Student: The target is an HTH tetR-type domain-containing protein: MGRPPVPILSIDRIASAAMDLVTTTGGFTIPELARKLKVSPSSLYNHVSGREQIVELLRERAMSEVALPDTDTERPWAEVVADIMRSYRRSFARYPRLIPLLTAYAVNSSHAFRMYNALAVTLARAGFDAADTLRIITLFDNYVLGSALDLAAPEEPWESGTEVGQELAAALATGTTQPARADDAFEFGLAVVLRGLGEPVA

The starting design is a 72-residue minibinder: SSPNEEEARAIYERSRSLYEEVGGEEMRWILELIGEAVEPVLADPNNLPALEEARFLLALMEAHAARALARR

The two are predicted to dock like this:
Amino acid sequence: MGRPPVPILSIDRIASAAMDLVTTTGGFTIPELARKLKVSPSSLYNHVSGREQIVELLRERAMSEVALPDTDTERPWAEVVADIMRSYRRSFARYPRLIPLLTAYAVNSSHAFRMYNALAVTLARAGFDAADTLRIITLFDNYVLGSALDLAAPEEPWESGTEVGQELAAALATGTTQPARADDAFEFGLAVVLRGLGEPVA
Amino acid sequence: SSPNEEEARAIYERSRSLYEEVGGEEMRWILELIGEAVEPVLADPNNLPALEEARFLLALMEAHAARALARR
């Protein structure tokens, strides 16, 4: 006669329900979340302090999927960075609607810091100074998240019409279907950025 | 009217005042939840679980408001 038939509310159940709402509708509210979990609002607030904490739980979940290569390695720094960037992009391509929510809050996720620390260590060992390391991390953060959003874009991201000039039309005609189109653009830009960074001099 | 009904109305009025002063999405959601908790008390003043929920949410709202004002 002991246990209640209703599942116990947990941080994991809260995060899972919030991710479902983000995936299906692009966001969540605390009232929606309480209704989805079939709990009182007070029960929810006893587990979390509000939306900001829940968004950080979602960031942690997505970032936990990022595979990090061994940074204590003789591999070229550009290969290590590229592996991290590909894994980061792959994770957030699964959650494109999460990306705008994440921009509203400062990073406070241990798995996110694991990735940023791996980048910083790799770049420092390559000879980049602290200021350039920050610039490079910022550049790749913006690039990866923008590329992950491109994977969620419509199959035909530009509609045809009289406003499409001949040169743009010719370019669009070379396009492949998703995900190959977005993947090709990502790898092209990744190679361009890494080549442009080259080898640091000091 | 009963003391519980009077308290429920006072909780709602206080929550509206806090929202008007502070604003923001979290405060709006807590105000909505307080309205939902107060309504059953107005229909049945002996609905103590609903009154306890409204009390909890107001205390939470006051804590949120204090933090928001401290950031200004």
């Amino acid at each position: 006669m002991g246990r209640p038939p209703v599942p116990i509310l947990s941080i994991d159940r809260i995060a899972s329900a919030a991710m479902d709402l983000v995936t299906t509708t692009g966001g969540f509210t605390i009232p929606e979340l309480a209704r989805k979990l079939k709990v009182s609002p007070s029960s929810l607030y006893n587990h979390v302090s509000g939306r900001e904490q829940i968004v950080e739980l979602l960031r942690e979940r997505a970032m936990s999927e990022v595979a990090l290569p061994d940074t204590d390695t003789e591999r070229p720094w550009a290969e290590v960075v590229a592996d991290i960037m590909r894994s980061y992009r792959r994770s957030f391509a699964r959650y494109p609607r999460l990306i705008p929510l994440l921009t509203a809050y400062a990073v406070n996720s241990s798995h996110a810091f694991r990735m940023y620390n791996a980048l910083a260590v790799t770049l420092a060992r390559a000879g980049f100074d602290a200021a350039d390391t920050l610039r490079i991390i910022t550049l790749f953060d913006n690039y990866v998240l923008g590329s992950a959003l491109d994977l969620a874009a419509p199959e035909e991201p530009w509609e045809s019409g009289t406003e499409v000039g001949q040169e743009l039309a010719a370019a669009l005609a070379t396009g492949t279907t998703q995900p190959a189109r977005a993947d090709d653009a990502f790898e092209f830009g990744l190679a361009v950025v890494l080549r442009g960074l080259g080898e640091p001099v000091a | 009217s009963s003391p519980n009904e009077e308290e429920a109305r006072a909780i709602y009025e206080r929550s509206r005042s806090l929202y008007e002063e502070v604003g923001g999405e979290e405060m709006r959601w807590i105000l909505e939840l307080i309205g939902e908790a107060v309504e059953p008390v107005l229909a049945d003043p002996n609905n103590l679980p609903a009154l306890e929920e409204a009390r909890f949410l107001l205390a939470l709202m006051e804590a949120h408001a204090a933090r928001a004002l401290a950031r200004r």

How does it sit on the target?

Tutor: Every structure and effect here is a prediction, with no binding measurements behind it. On binder helix 2, Glu26 hydrogen-bonds to the target's Tyr45 and Arg51 backbone, Trp29 lies against Thr29, Ile30, Pro31 and Arg51, and Leu33 meets Pro31 and Pro41. On binder helix 3, Glu53 hydrogen-bonds to the side chain and backbone of target Ser42, and His64 to the Ser49 backbone. The binder's Phe56, Leu57 and Leu60 together cover target Pro41, Ser42 and Tyr45.

Student: What happens in the first step, E53L with L60W?

Tutor: Computed binding goes down. The mutations remove Glu53's hydrogen bonds to target Ser42 and enlarge the side chain beside target Tyr45. The variant cannot be placed reliably, so its contacts are unknown, and neither mutation can be singled out.

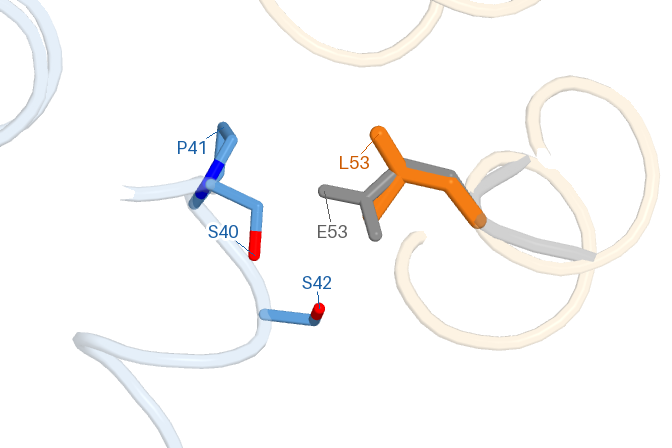
E53L is overlaid on the earlier pose, with the old side chain gray, the new one orange, and target Ser40, Pro41 and Ser42 blue. In every panel, a dashed line is a polar contact in that particular model; the description keeps to bonds found in a majority of the models.

Student: And E36W with E53Y?

Tutor: Predicted binding is weaker than for the start. Glu36, on helix 2, only grazed target Arg35, so losing Glu53's bonds seems the likelier cause, but no dependable pose supports that inference.

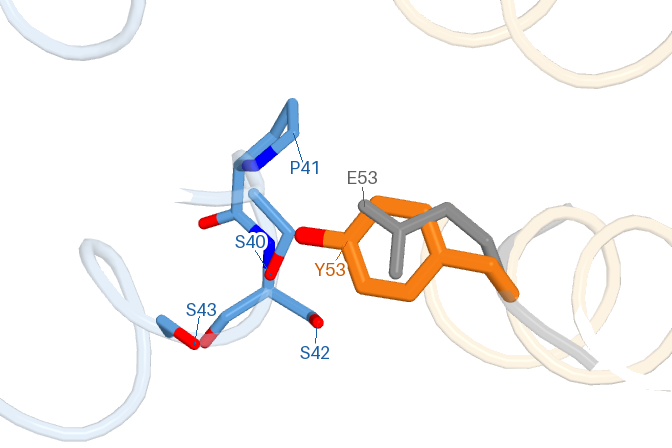
E53Y is laid onto the earlier pose beside target Ser40, Pro41, Ser42 and Ser43.

Student: What about E53A alone?

Tutor: It is predicted to be deleterious, again without a trustworthy pose. Alanine adds no bulk, which suggests that losing the carboxylate at target Ser42 is costly in itself.

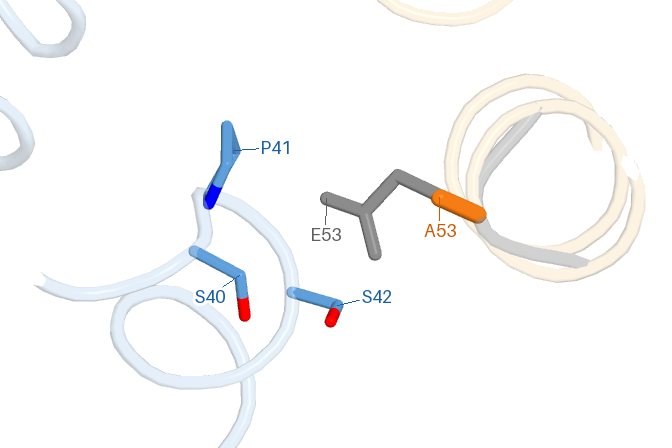
E53A is superimposed on the earlier pose near target Ser40, Pro41 and Ser42.

Student: How does I30W on helix 2 fare?

Tutor: Predicted affinity decreases, so the start remains the best design so far. Binder Ile30 only brushed target Tyr45. Tryptophan may be too large there, though its placement is uncertain.

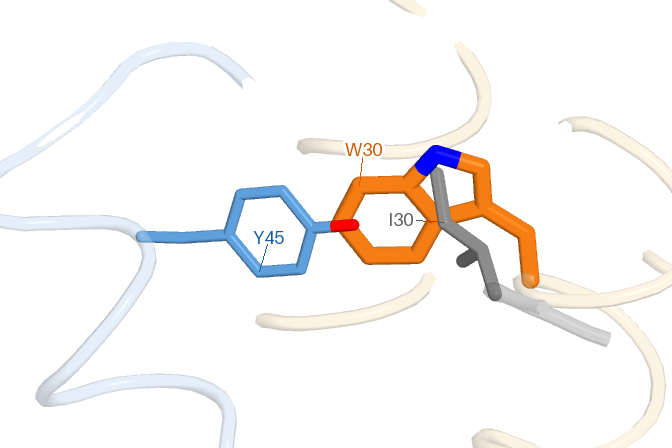
I30W is overlaid on the earlier pose next to target Tyr45.

Student: What does W29Y do?

Tutor: Computed binding goes up, and the mutation is kept. Tyr29 touches the same target residues as the tryptophan did. Nearby, binder Glu25 gains contact with target Arg51 and a hydrogen bond to Tyr105, while binder Glu26 settles against Tyr45. Perhaps the smaller ring lets its neighbours approach.

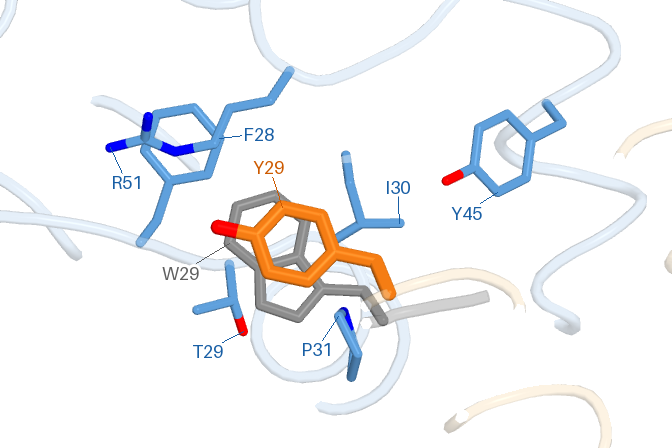
W29Y is shown with target Thr29, Ile30, Pro31 and Arg51.

Student: And F56K with L60I, on helix 3?

Tutor: Predicted affinity increases, and both carry forward. Lys56 rests on target Ser42 as phenylalanine did, while Ile60 keeps target Tyr45 and adds Ser42. Binder Leu57 also reaches Ser42, although Glu25 leaves target Arg51 and Tyr29 leaves target Thr29 and Ile30. A closer fit around the serine may outweigh those losses, but the credit belongs to the pair.

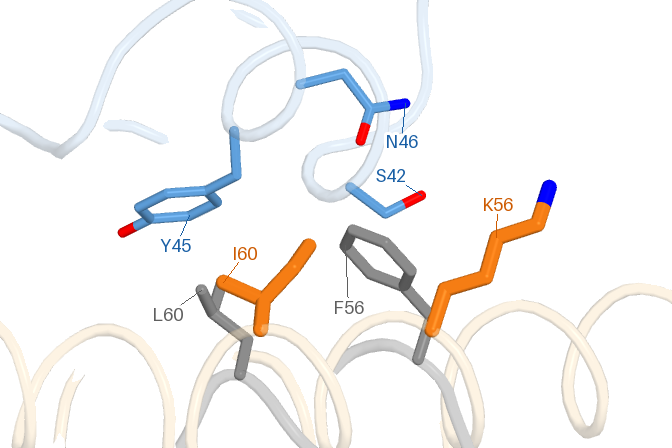
F56K and L60I appear beside target Ser42, Tyr45 and Asn46.

Student: What comes of Y29D?

Tutor: Predicted binding is stronger, making this the best design so far. Tyr29 leaned on target Arg51, whereas Asp29 contacts target Ile30 and Pro31 and hydrogen-bonds to that isoleucine's backbone. A short carboxylate is well suited to accepting a bond from a backbone amide, which may explain the gain. Binder Glu26 also gains packing against target Arg51, and Glu32 against Pro31.

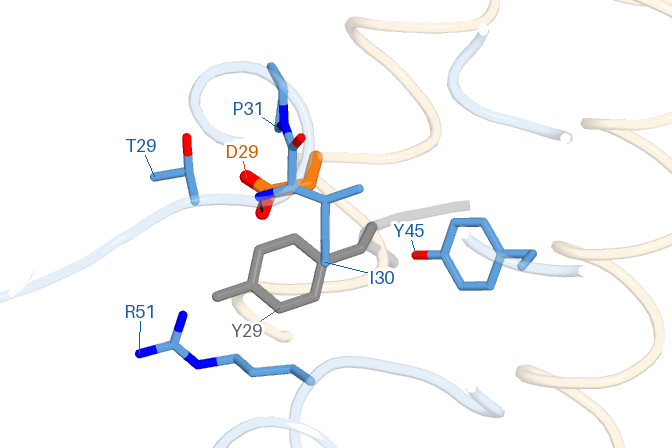
Y29D is drawn among target Thr29, Ile30, Pro31, Tyr45 and Arg51.

Student: And L33G, a turn further along helix 2?

Tutor: It is predicted to be beneficial, and is retained. Leu33 lay against target Ile30, Pro31 and Pro41, while glycine hardly reaches Pro31. However, binder Asp29 gains a salt bridge to target Arg51 and contact with Thr29. Glycine usually destabilizes a helix, but here removing bulk may let the aspartate seat better.

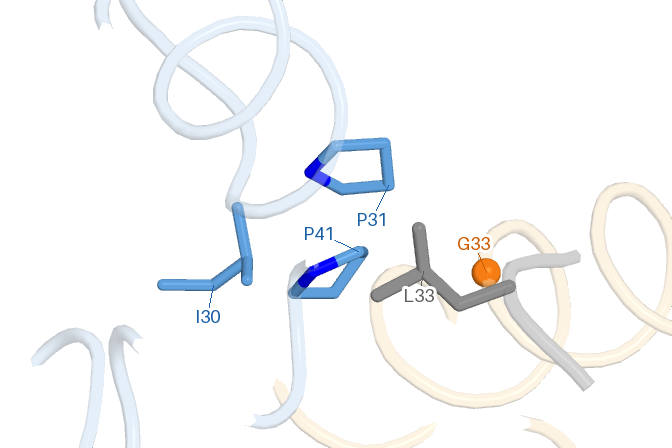
L33G is shown facing target Ile30, Pro31 and Pro41.

Student: What is the effect of D29A?

Tutor: Computed binding goes down sharply, so Asp29 stays. Alanine makes neither the backbone hydrogen bond nor the salt bridge, and only skims target Ile30 and Tyr45. Binder Glu26 also loses packing against target Tyr45 and Arg51. Smallness alone is apparently not enough here.

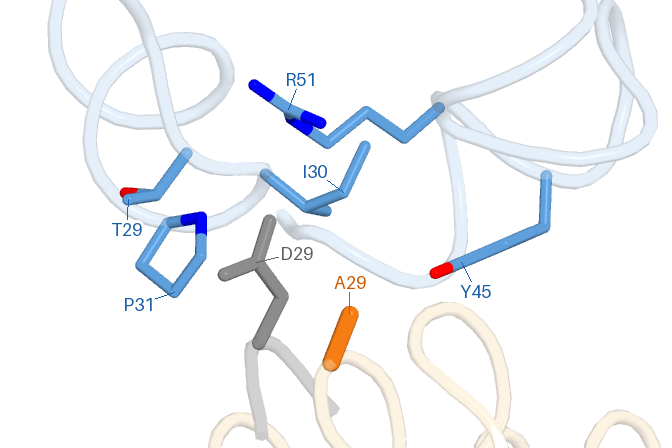
D29A appears with target Thr29, Ile30, Pro31, Tyr45 and Arg51.

Student: How about E26N together with L57Y?

Tutor: Predicted binding is far weaker, and both are dropped. Glu26 hydrogen-bonded to target Tyr45 and the Arg51 backbone, while the shorter, neutral asparagine scarcely reaches Ser49, Gly50 and Arg51. Binder Tyr57 keeps target Pro41 but trades Ser42 for Tyr45, and binder Asp29 loses its backbone bond. The missing hydrogen bonds are a plausible cause, though neither mutation is isolated.

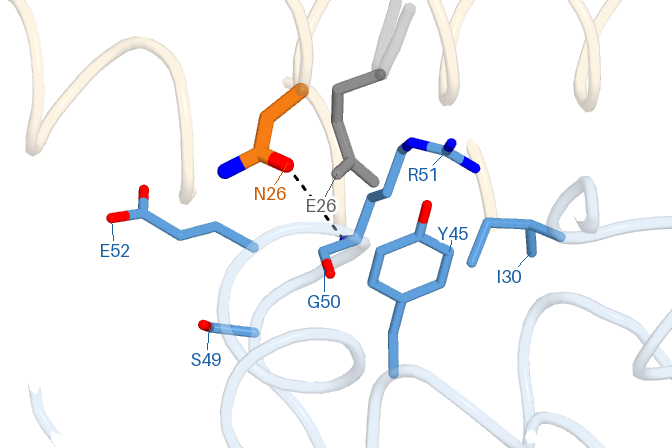
E26N is shown near target Tyr45, Ser49, Gly50 and Arg51.

Student: What does I30L change?

Tutor: It is predicted to be about neutral, so the binder keeps Ile30. Both side chains rest against target Tyr45, and their similar size and hydrophobicity probably make them interchangeable.

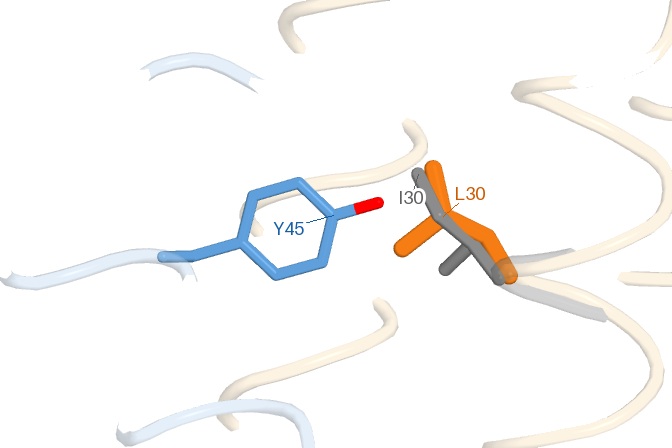
I30L is drawn beside target Tyr45.

Student: And the step combining E32V and G33M?

Tutor: Predicted affinity decreases, and neither is kept. Val32 loses the glutamate's steady contact with target Pro31. Met33 covers target Ile30, Pro31 and Pro41 as leucine once did, while binder Asp29 loses packing against target Thr29 and Ile30, and Glu25 against Arg51. That fits the idea that bulk at 33 hinders the aspartate, although valine may contribute.

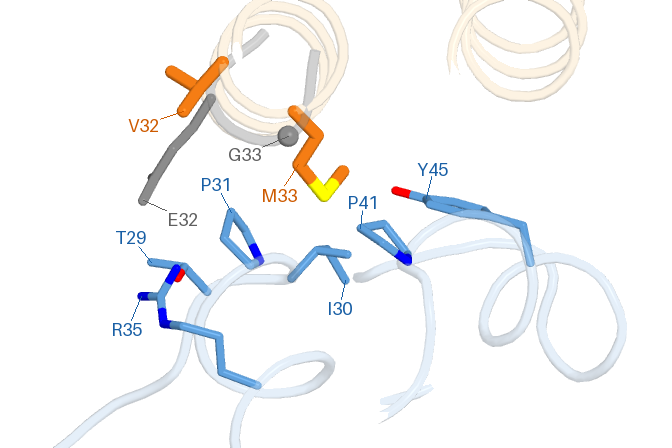
G33M and E32V appear with target Thr29, Ile30, Pro31, Arg35 and Pro41.

Student: What about E32R by itself?

Tutor: Computed binding goes down, so Glu32 remains. The glutamate sat against target Pro31, whereas arginine only brushes Thr29 and Pro31, and binder Glu25 loses its packing against target Arg51. A positive charge may also be unwelcome near target Arg35.

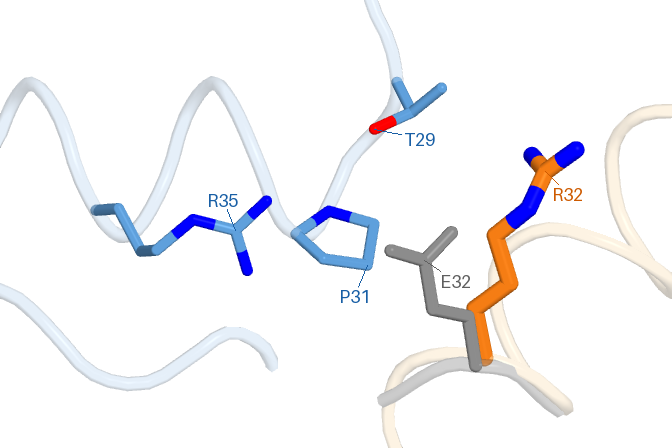
E32R is shown with target Thr29, Pro31 and Arg35.

Student: How does E53D compare with the best design so far?

Tutor: Predicted binding is weaker, and it is set aside. In that design, Glu53 hydrogen-bonds to target Ser40 and to both the side chain and backbone of Ser42. Aspartate keeps only the bond to the Ser42 side chain. Binder Ile60 also loses packing against Ser42, and Glu26 against target Tyr45. Since the charge is unchanged, reach seems to matter.

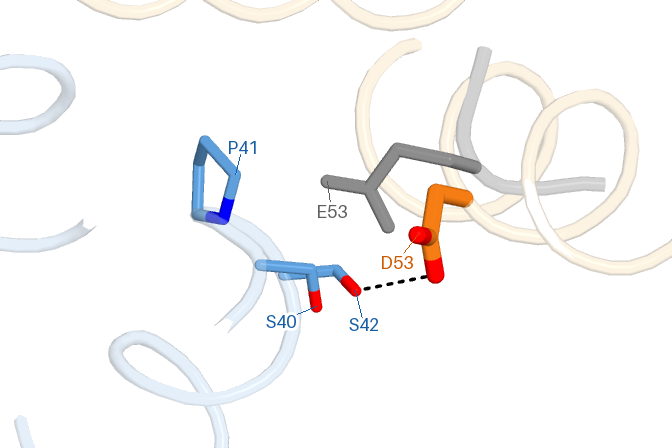
E53D is drawn next to target Ser40, Pro41 and Ser42.

Student: And E36D?

Tutor: Predicted affinity is essentially unchanged, and Glu36 stays. Either acid forms a salt bridge with target Arg35, whose flexible side chain can probably accommodate the difference in length.

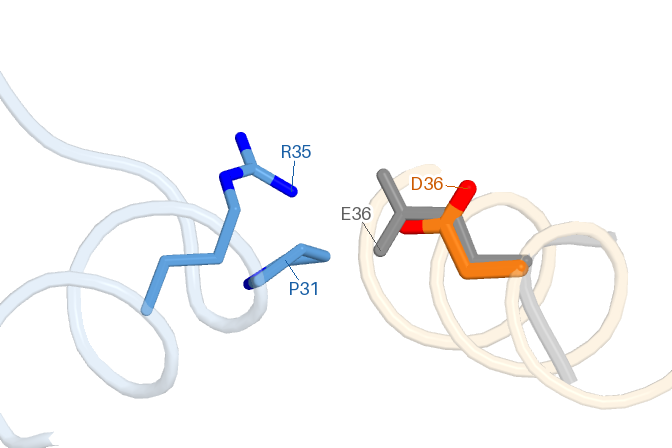
E36D appears beside target Pro31 and Arg35.

Student: What happens with E53H?

Tutor: It is predicted to be strongly deleterious, and is not adopted. No reliable pose emerges, so contacts cannot explain the size of the drop. Histidine presumably cannot reproduce the glutamate's bonds to target Ser40 and Ser42.

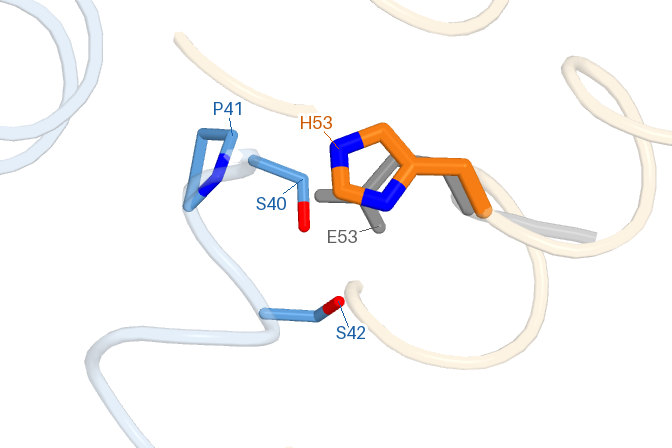
E53H is overlaid on the earlier pose by target Ser40, Pro41 and Ser42.

Student: And D29Y?

Tutor: Predicted affinity decreases greatly, so Asp29 is retained. Tyrosine spreads over target Ile30, Pro31, Pro41 and Tyr45 but lacks the backbone bond and salt bridge. Binder Glu25 and Glu26 lose packing against target Arg51, and Glu32 against Pro31. Tyrosine ranks above tryptophan in the earlier step, yet its ring seems a poor substitute for aspartate's polar bonds.

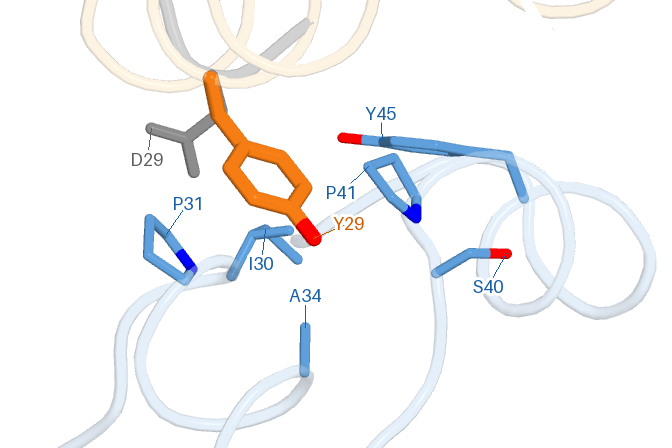
D29Y is shown with the old binder laid onto the new pose, near target Ile30, Pro31, Pro41 and Tyr45.

Student: Which design ranks best overall?

Tutor: The one carrying W29D (by way of tyrosine), L33G, F56K and L60I. Its predicted binding is far stronger than the start's, and its interface is modelled with confidence.

Its sequence is: SSPNEEEARAIYERSRSLYEEVGGEEMRDILEGIGEAVEPVLADPNNLPALEEARKLLAIMEAHAARALARR

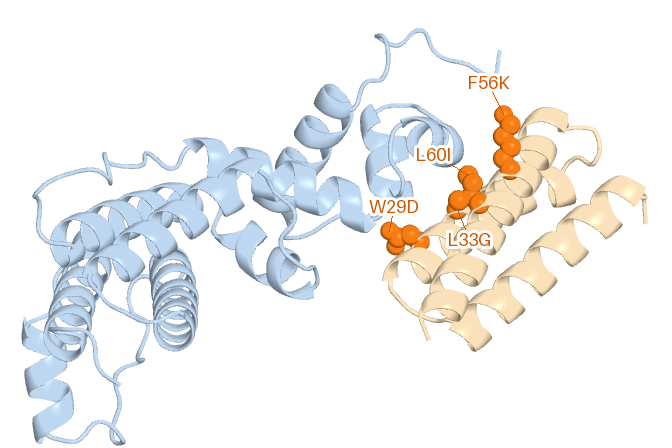
The whole final complex is shown with the target pale blue, the binder pale orange, and side chains that differ from the start as orange spheres.

Student: So what does this target want from a binder?

Tutor: The predictions favor acidic side chains of suitable length. On the binder, that means aspartate at 29 for the target's Ile30 backbone and Arg51, and glutamate at 53 for target Ser40 and Ser42. Glutamate at 26 probably matters too, bonding to target Tyr45 and the Arg51 backbone. Around them, binder Glu25 pairs with target Arg51, Glu32 rests on Pro31, and either acid at 36 pairs with Arg35.

For packing, they favor isoleucine or leucine at binder position 30 against target Tyr45, with Leu57 and the Lys56 and Ile60 pair around target Ser42. Glycine at 33 appears to leave useful room. They disfavor aromatic rings or alanine at binder position 29, tryptophan at 30, arginine at 32, bulk at 33, and every replacement tried for Glu53.